Student: The target is a bacterial restriction endonuclease type IV Mrr domain-containing protein, possibly just one domain of it: MVVHAAKAIRQHHPKMCLTLDIQDAPGDPVPPFINGHRPDIRGWSIGACFCALIAEAKTDGDIDNNHTRSQVDAYLRYLDTIKSGIGIFILAVNGEAADTARGLLKFHCRAQVSSCLQVEVFDGLDFWALGPLGGELWRLS

The starting design is a 64-residue minibinder: QTLSEAKEEAQSIMQELNALGRYPGSIDPGMDKIMVIEDEEDLLARVQKAIVLFKRLLAKARAQ

The predicted pose of the binder on its target:
């Protein structure tokens, strides 16, 4: 799931440079801890607009729980510190769990989303952005 | 060097490091500093400092 999400992120954000927390070999670069949690995917681009990206992959039974809420809170607090750019948080799930993921993010993120902070769900196929009213959708370009 | 030119240079080096699998976590503290800067003059100086680091990392990566 992490590798599949990373490939989709590269297509969606072609300038994004990614580091993945995957078990390929000892000593491979992995994302740092961010506010007490190590994300599955960390990304940067700086060209025309600075972008910081964090993505977390969750299985169906591992979405609606306090650990996931703690991770989301930690990553959004970090991304909210950006002064001259855009923060992107992505929750990557299976298509079966996409509604659960959107529900968790819509409820949990309501007070924490800023004008420079994009919150998205990757459902294994497409990216769906959480808009100001929640549940708004836009396609992978 | 303008800010735009420095950003594009940094971006290019970052993408090459990433393609080589050598975009290490040690880059993240430099990017953390960049993300909180509002002043354009300070931002240019910090991006230029990051370019020096990235060039050193790229030279190391190519030597392997």
């Amino acid at each position: 799931m992490v590798v599949h999400a990373a490939k989709a992120i590269r297509q969606h954000h072609p300038k994004m440079c990614l580091t993945l927390d995957i078990q390929d070999a000892p000593g491979d670069p992995v994302p740092p801890f961010i506010n007490g949690h190590r994300p599955d995917i960390r990304g940067w681009s700086i060209g025309a607009c600075f972008c910081a990206l964090i993505a977390e992959a969750k299985t169906d039974g591992d979405i609606d729980n306090n650990h996931t809420r703690s991770q989301v809170d930690a990553y959004l607090r970090y991304l909210d510190t950006i002064k001259s750019g855009i923060g992107i948080f992505i929750l990557a799930v299976n298509g079966e769990a996409a509604d659960t993921a959107r529900g968790l993010l819509k409820f949990h993120c309501r007070a924490q989303v800023s004008s420079c902070l994009q919150v998205e769900v990757f459902d294994g196929l497409d990216f769906w952005a959480l808009g100001p009213l929640g549940g708004e959708l836009w396609r992978l370009s | 060097q303008t800010l735009s030119e420095a950003k594009e240079e940094a971006q290019s080096i970052m993408q090459e490091l990433n393609a080589l699998g050598r975009y290490p976590g040690s880059i993240d503290p430099g990017m953390d500093k960049i993300m909180v800067i509002e002043d354009e003059e300070d931002l240019l100086a910090r991006v230029q400092k990051a370019i020096v680091l990235f060039k050193r990392l790229l030279a190391k990566a190519r030597a392997q």

Where do they meet?

Tutor: Every structure and outcome here is computed, with nothing measured at the bench. The site centers on the target's strand residue W44 and loop residues I46 and F50. The binder's first helix lies along target C17 and the stretch from W44 to G47. Its second helix covers W44, I46 and F50 and reaches target R42, Y78 and T81 to S84.

Student: The first variant has A to L at position 10 and D to E at position 32. A10, in the first helix, grazes target I46. D32, in the second, forms a salt bridge with target R42 and a hydrogen bond with Y78. Does the binder bind better with these edits?

Tutor: Yes, it is predicted to. L10 rests against I46, while E32 keeps the old partners and adds target W44. Binder I34 also gains a backbone hydrogen bond to target S84. Both longer side chains probably fill space, though neither can be credited alone. This variant becomes the template, the best design so far, on which further edits are made.

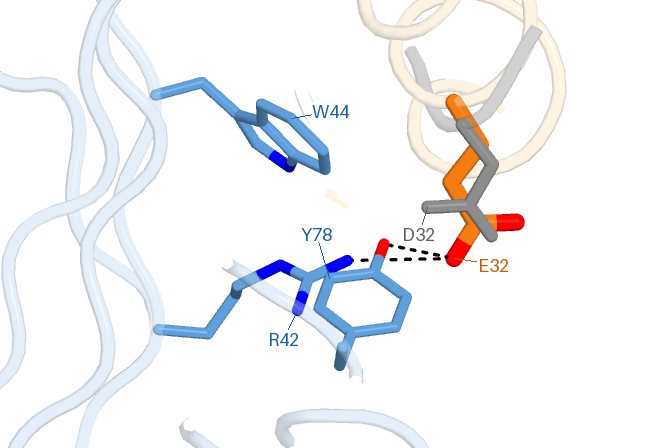
D to E at position 32, with the old side chain gray, the new one orange, and target R42, W44 and Y78 blue. In every panel, a dashed line is a polar contact in that particular model; only those that persist from model to model count as bonds in the text.

Student: Suppose the template acquires Q to H at position 11 and Y to K at position 23. Q11 hydrogen-bonds to the backbone of target K15, I46 and G47, and Y23, in a loop, touches target W44. Which way would binding move?

Tutor: Sharply downward, most likely, with no reliable pose predicted. Histidine may be unable to reproduce glutamine's hydrogen bonds, but losing the tyrosine ring could matter too. The template stays.

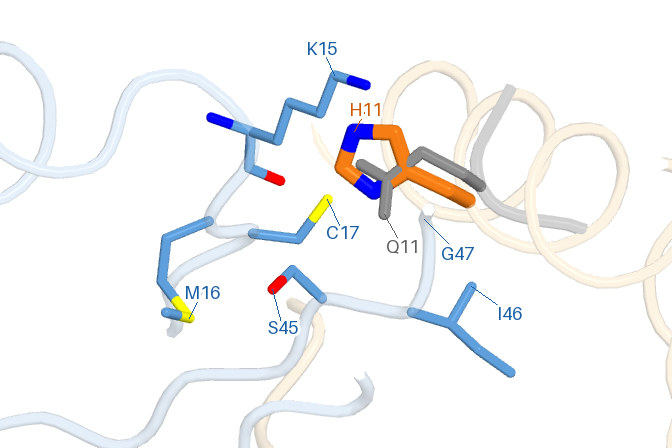
Q to H at position 11, laid onto the template's pose, near target K15, I46 and G47.

Student: E38, in the loop after the second helix, leans on target K83. Does E to I at position 38 undermine what the template does well?

Tutor: Yes, severely, in the prediction, and the binder's placement becomes uncertain. An acidic side chain plausibly suits the neighboring lysine better than a hydrophobic one.

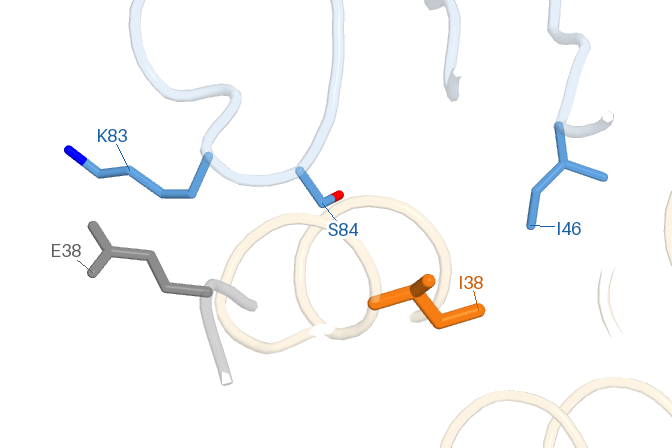
E to I at position 38, laid onto the template's pose, near target K83 and S84.

Student: D28, in the second helix, touches target P32 and hydrogen-bonds to W44. Is binding better with D to S at position 28?

Tutor: No, it is predicted to be far worse. S28 makes no lasting target contact, and binder E32 loses W44, although M35 gains a backbone hydrogen bond to target S84. Serine is probably too short to replace the carboxylate.

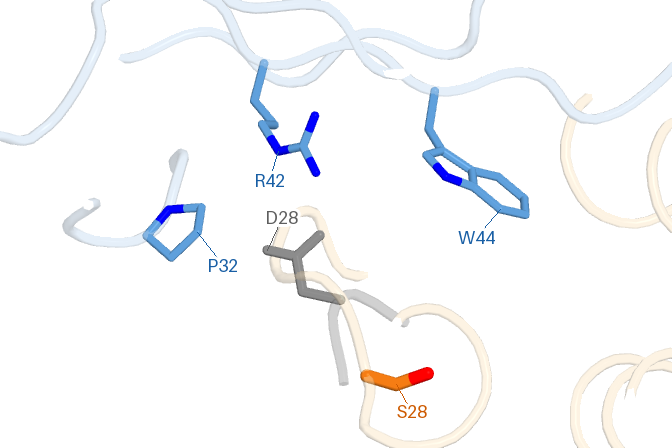
D to S at position 28, near target P32, R42 and W44.

Student: If that same aspartate takes the edit D to Y at position 28 instead, where would binding go?

Tutor: Downward, most likely. Y28 lies against target P32, R42 and W44, but without the hydrogen bond. Binder Q11 also loses its bond to target G47, and I34 loses target I46 and S84. Together, these variants suggest that added bulk cannot make up for aspartate's polar contact.

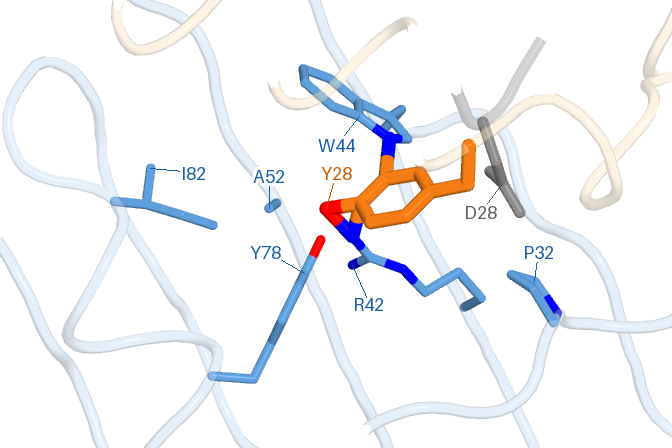
D to Y at position 28, near target P32, R42 and W44.

Student: L10 touches target I46, while I34 touches I46 and F50 and bonds through its backbone to S84. Do L to W at position 10 and I to L at position 34 undermine the template?

Tutor: Yes, predicted binding falls steeply, and no convincing complex emerges. Tryptophan may crowd I46, or leucine's different branching may fit poorly. The pairing leaves the cause open.

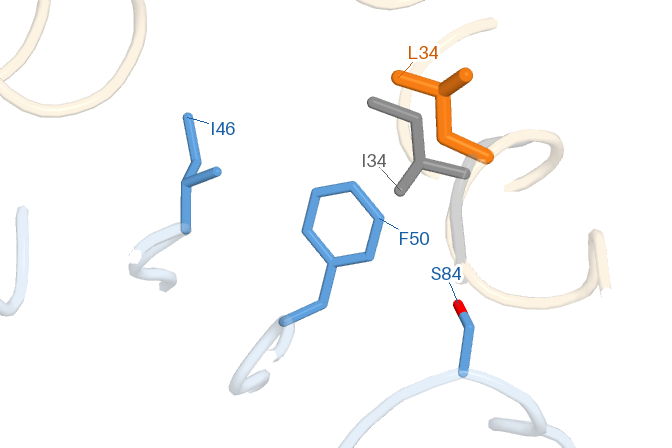
I to L at position 34, near target I46, F50 and S84.

Student: Loop residue I37 only brushes target K83 and S84. Does the binder do better with I to V at position 37?

Tutor: No, it is computed to do far worse. V37 brushes only S84. Binder I34 loses target I46 and M35 loses target Y78, while binder K7 and M14 gain contacts. Isoleucine's extra carbon may help seat the second helix indirectly.

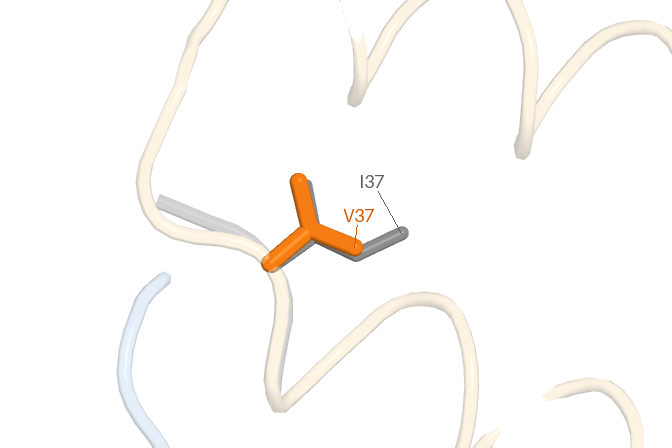
I to V at position 37, with no target residue close enough to be drawn.

Student: E32 pairs with target R42 and contacts W44 and Y78, while E38 touches target K83. With E to K at position 32 and E to Q at position 38, which way would binding move?

Tutor: Far downward, by prediction, with no dependable pose. Lysine beside R42 would bring like charges together, a plausible cause, although removing the charge near K83 could contribute.

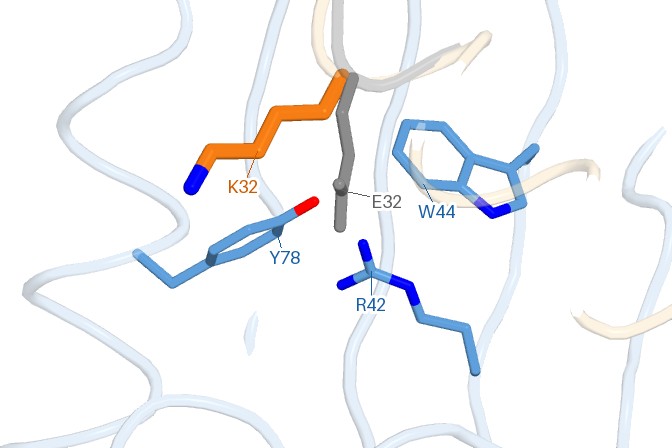
E to K at position 32, near target R42, W44 and Y78.

Student: V36, ending the second helix, skims target T81 and K83. Does V to M at position 36 undermine the template?

Tutor: Yes, modelled binding is worse. M36 only skims those residues and S84, and binder E32 loses its salt bridge to target R42. The longer chain seems to disturb a nearby contact without adding useful packing.

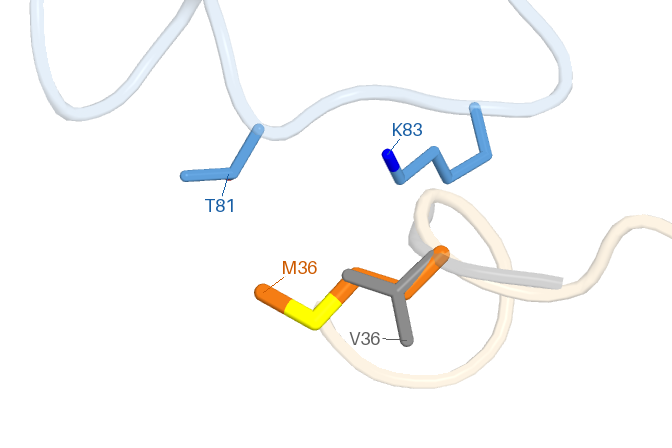
V to M at position 36, near target T81 and K83.

Student: K7, in the first helix, lies against target I46 and G47. Is binding better with K to N at position 7?

Tutor: No, the prediction is far worse and gives no trustworthy placement. Lysine's long hydrocarbon stem may cover that loop in a way that short, polar asparagine cannot.

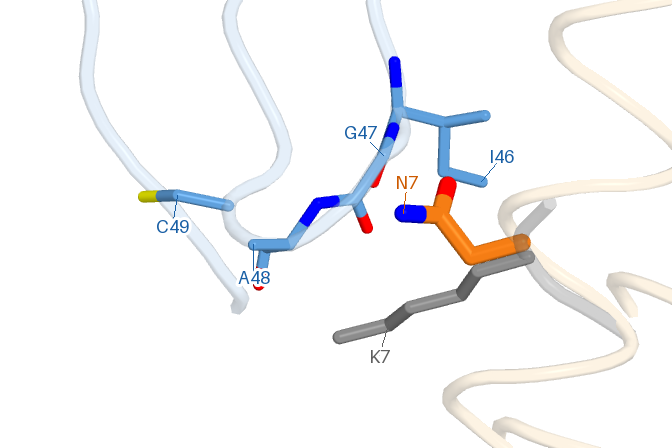
K to N at position 7, laid onto the template's pose, near target I46, G47 and A48.

Student: Q15, further along that helix, touches target C17. If the template acquires Q to K at position 15, where would binding go?

Tutor: Upward, most likely. In the modelled complex, the lysine keeps C17 and hydrogen-bonds to the backbone of target P14, though binder I34 loses its bond to target S84. Lysine's reach probably brings its amino group to the backbone carbonyl. This variant becomes the template.

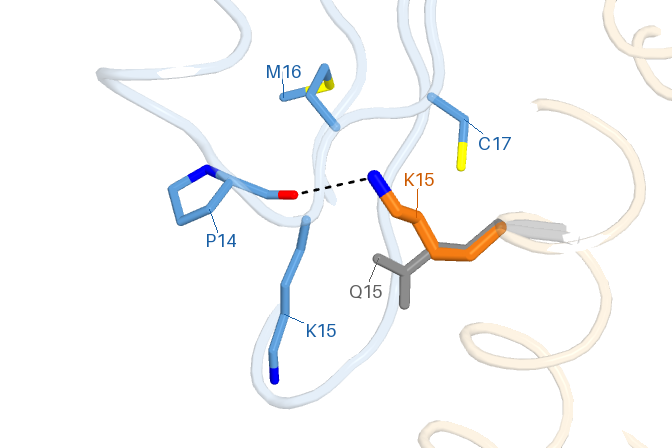
Q to K at position 15, near target P14 and C17.

Student: L10 rests on target I46, and I27, in the second helix, on target W44. Do L to V at position 10 and I to L at position 27 undermine the template?

Tutor: Yes, predicted binding is much poorer, and the pose is unresolved. Both edits preserve hydrophobic character, so length or branching probably matters at one or both positions.

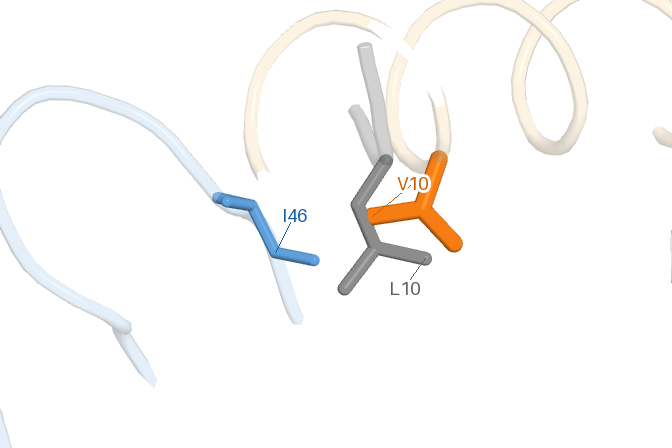
L to V at position 10, near target I46.

Student: V36 still only skims target T81 and K83. Does V to E at position 36 improve binding?

Tutor: No, it is predicted to be far worse. E36 just grazes K83. Binder Q11 loses target S45 and G47 while gaining packing against I46, and binder K7 gains target A48 and F50. Valine outperforms both longer replacements, but its own sparse contacts do not explain why.

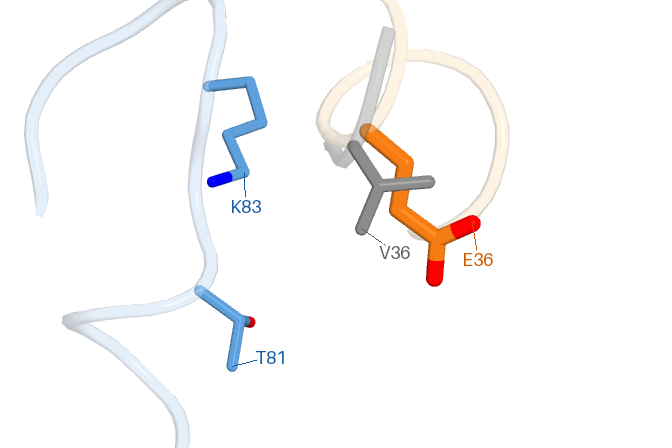
V to E at position 36, near target T81 and K83.

Student: In this template, E32 lies against target W44 and Y78 and hydrogen-bonds to Y78. Which way would E to M at position 32 move binding?

Tutor: Steeply downward, most likely, with no clear pose predicted. Methionine offers length but no carboxylate. Since designs with aspartate or glutamate both dock, an acid beside target Y78 and R42 seems important.

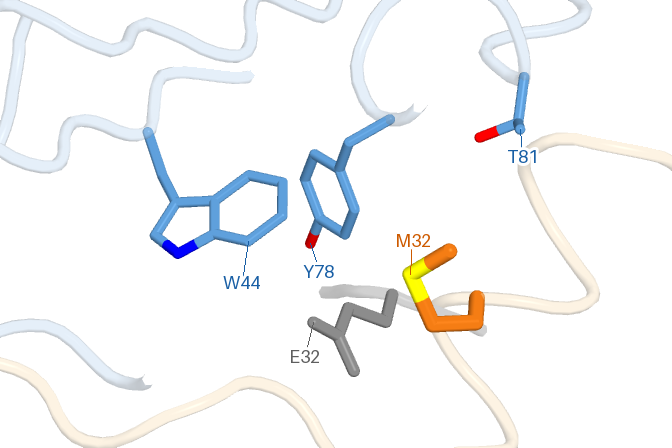
E to M at position 32, laid onto the template's pose, near target W44 and Y78.

Student: N18, in the first helix, touches target C17 and hydrogen-bonds to the backbone of target L18. V36 brushes target T81 and K83. Do N to R at position 18 and V to A at position 36 undermine the template?

Tutor: Yes, heavily, according to the prediction, which cannot place the binder reliably. Arginine may suit the nonpolar C17 and L18 poorly, or losing valine may again be costly.

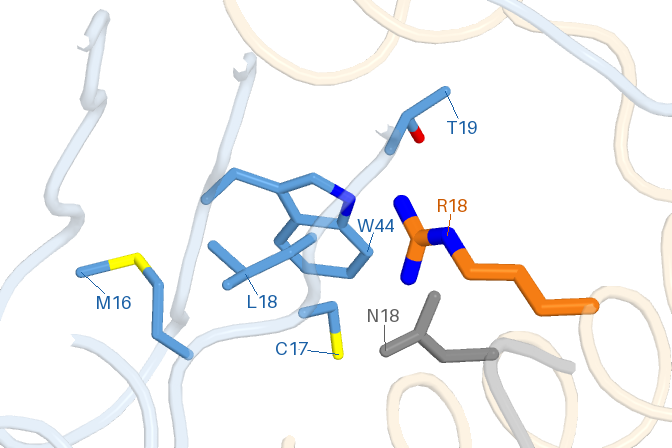
N to R at position 18, near target C17, L18 and T19.

Student: Take that same asparagine beside target C17 and L18. Is binding better with N to Y at position 18?

Tutor: Yes, it is predicted to be better. Y18 gives up the hydrogen bond but lies against both residues, so its broad ring probably suits this patch. Elsewhere, binder E8 bonds to the backbone of target A48, and binder M14 and M31 gain contact with target S45 and I46, respectively. This variant becomes the template.

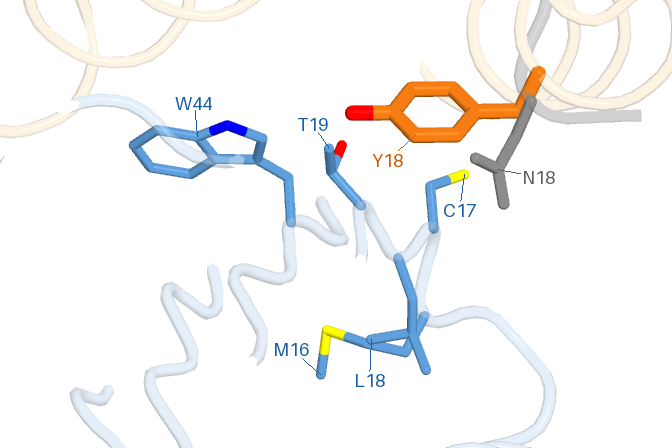
N to Y at position 18, near target C17, L18 and T19.

Student: M35, in the second helix, nestles among target W44, F50, Y78 and I82, and its backbone bonds to that of K83. Where would binding go with M to A at position 35?

Tutor: Far downward, most likely, and no credible pose is computed. Alanine probably leaves that largely aromatic pocket unfilled.

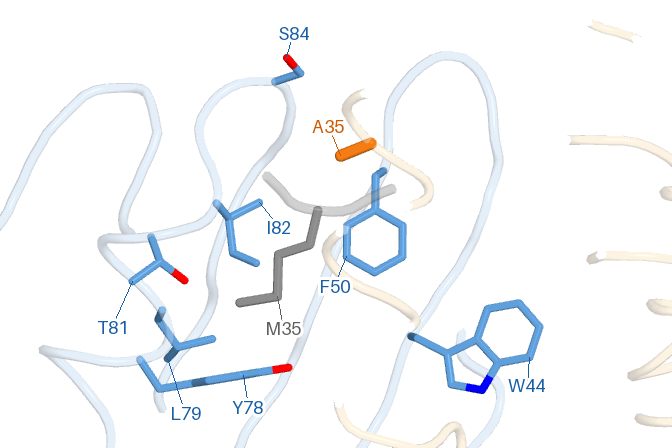
M to A at position 35, near target W44, F50, Y78 and I82.

Student: Binder K15 bonds to the backbone of target P14 and touches C17. Does K to Q at position 15 undermine the template?

Tutor: Yes, predicted binding drops greatly, and the pose becomes uncertain. Losing the P14 bond may contribute, but earlier templates dock with glutamine here, so that contact does not explain the size of the drop.

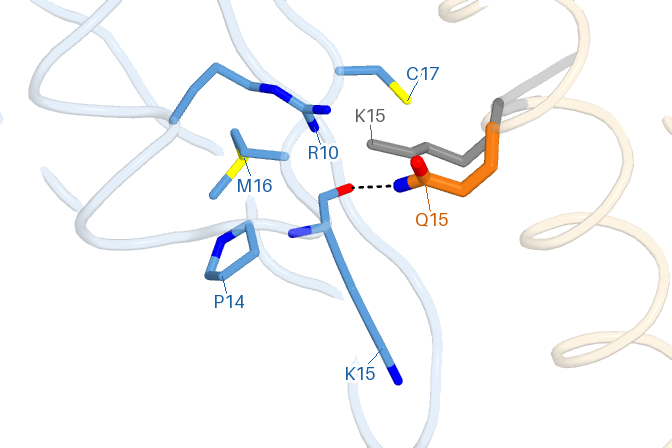
K to Q at position 15, near target P14 and C17.

Student: With the same lysine against target P14 and C17, is binding better after K to P at position 15?

Tutor: No, it is predicted to be far worse, without a settled pose. Proline cannot donate lysine's hydrogen bond and probably distorts the first helix.

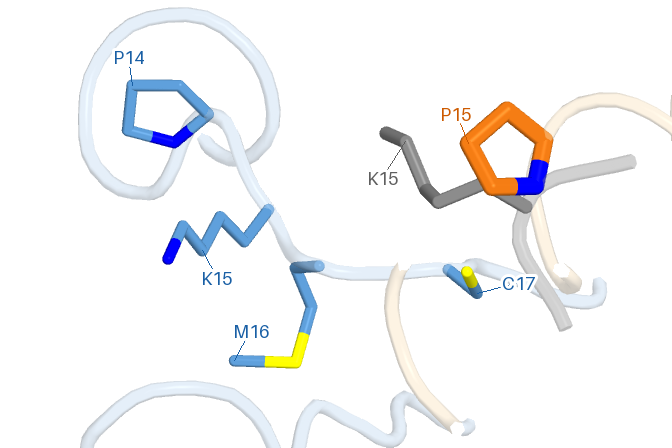
K to P at position 15, laid onto the template's pose, near target P14 and C17.

Student: Which design is best overall?

Tutor: The one carrying A to L at position 10, Q to K at position 15, N to Y at position 18 and D to E at position 32. It is predicted to bind far better than the start, with a confidently modelled interface. Its sequence is: QTLSEAKEELQSIMKELYALGRYPGSIDPGMEKIMVIEDEEDLLARVQKAIVLFKRLLAKARAQ

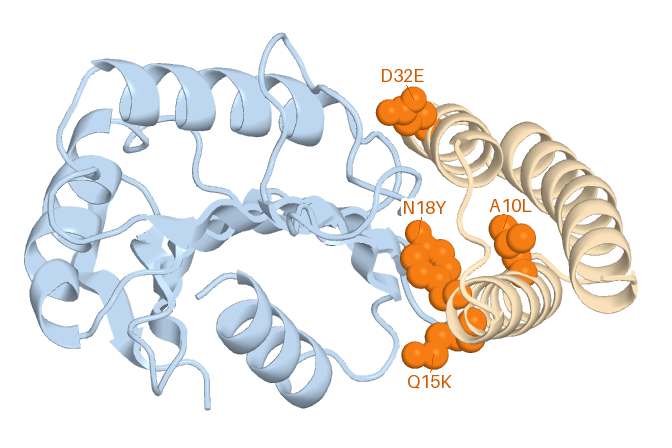
The final complex, with the target pale blue, the binder pale orange and the side chains that differ from the start as orange spheres.

Student: What does this target want from a binder?

Tutor: The predictions favor a closely fitted hydrophobic center, with binder L10, M14, M31 and I34 covering target W44, I46 and F50, and M35 filling the pocket beside Y78. Around it, they favor acids at binder positions 28 and 32, facing target R42, W44 and Y78. Along the first helix, they favor a long side chain at 7, hydrogen-bond donors that reach the target backbone at 11 and 15, and an aromatic ring at 18.

They disfavor shrinking binder K7 or M35, removing the acids at 28, 32 or 38, and replacing lysine at 15 with glutamine or proline. They also favor keeping V36 and I37, since even residues that scarcely meet the target can be costly to change.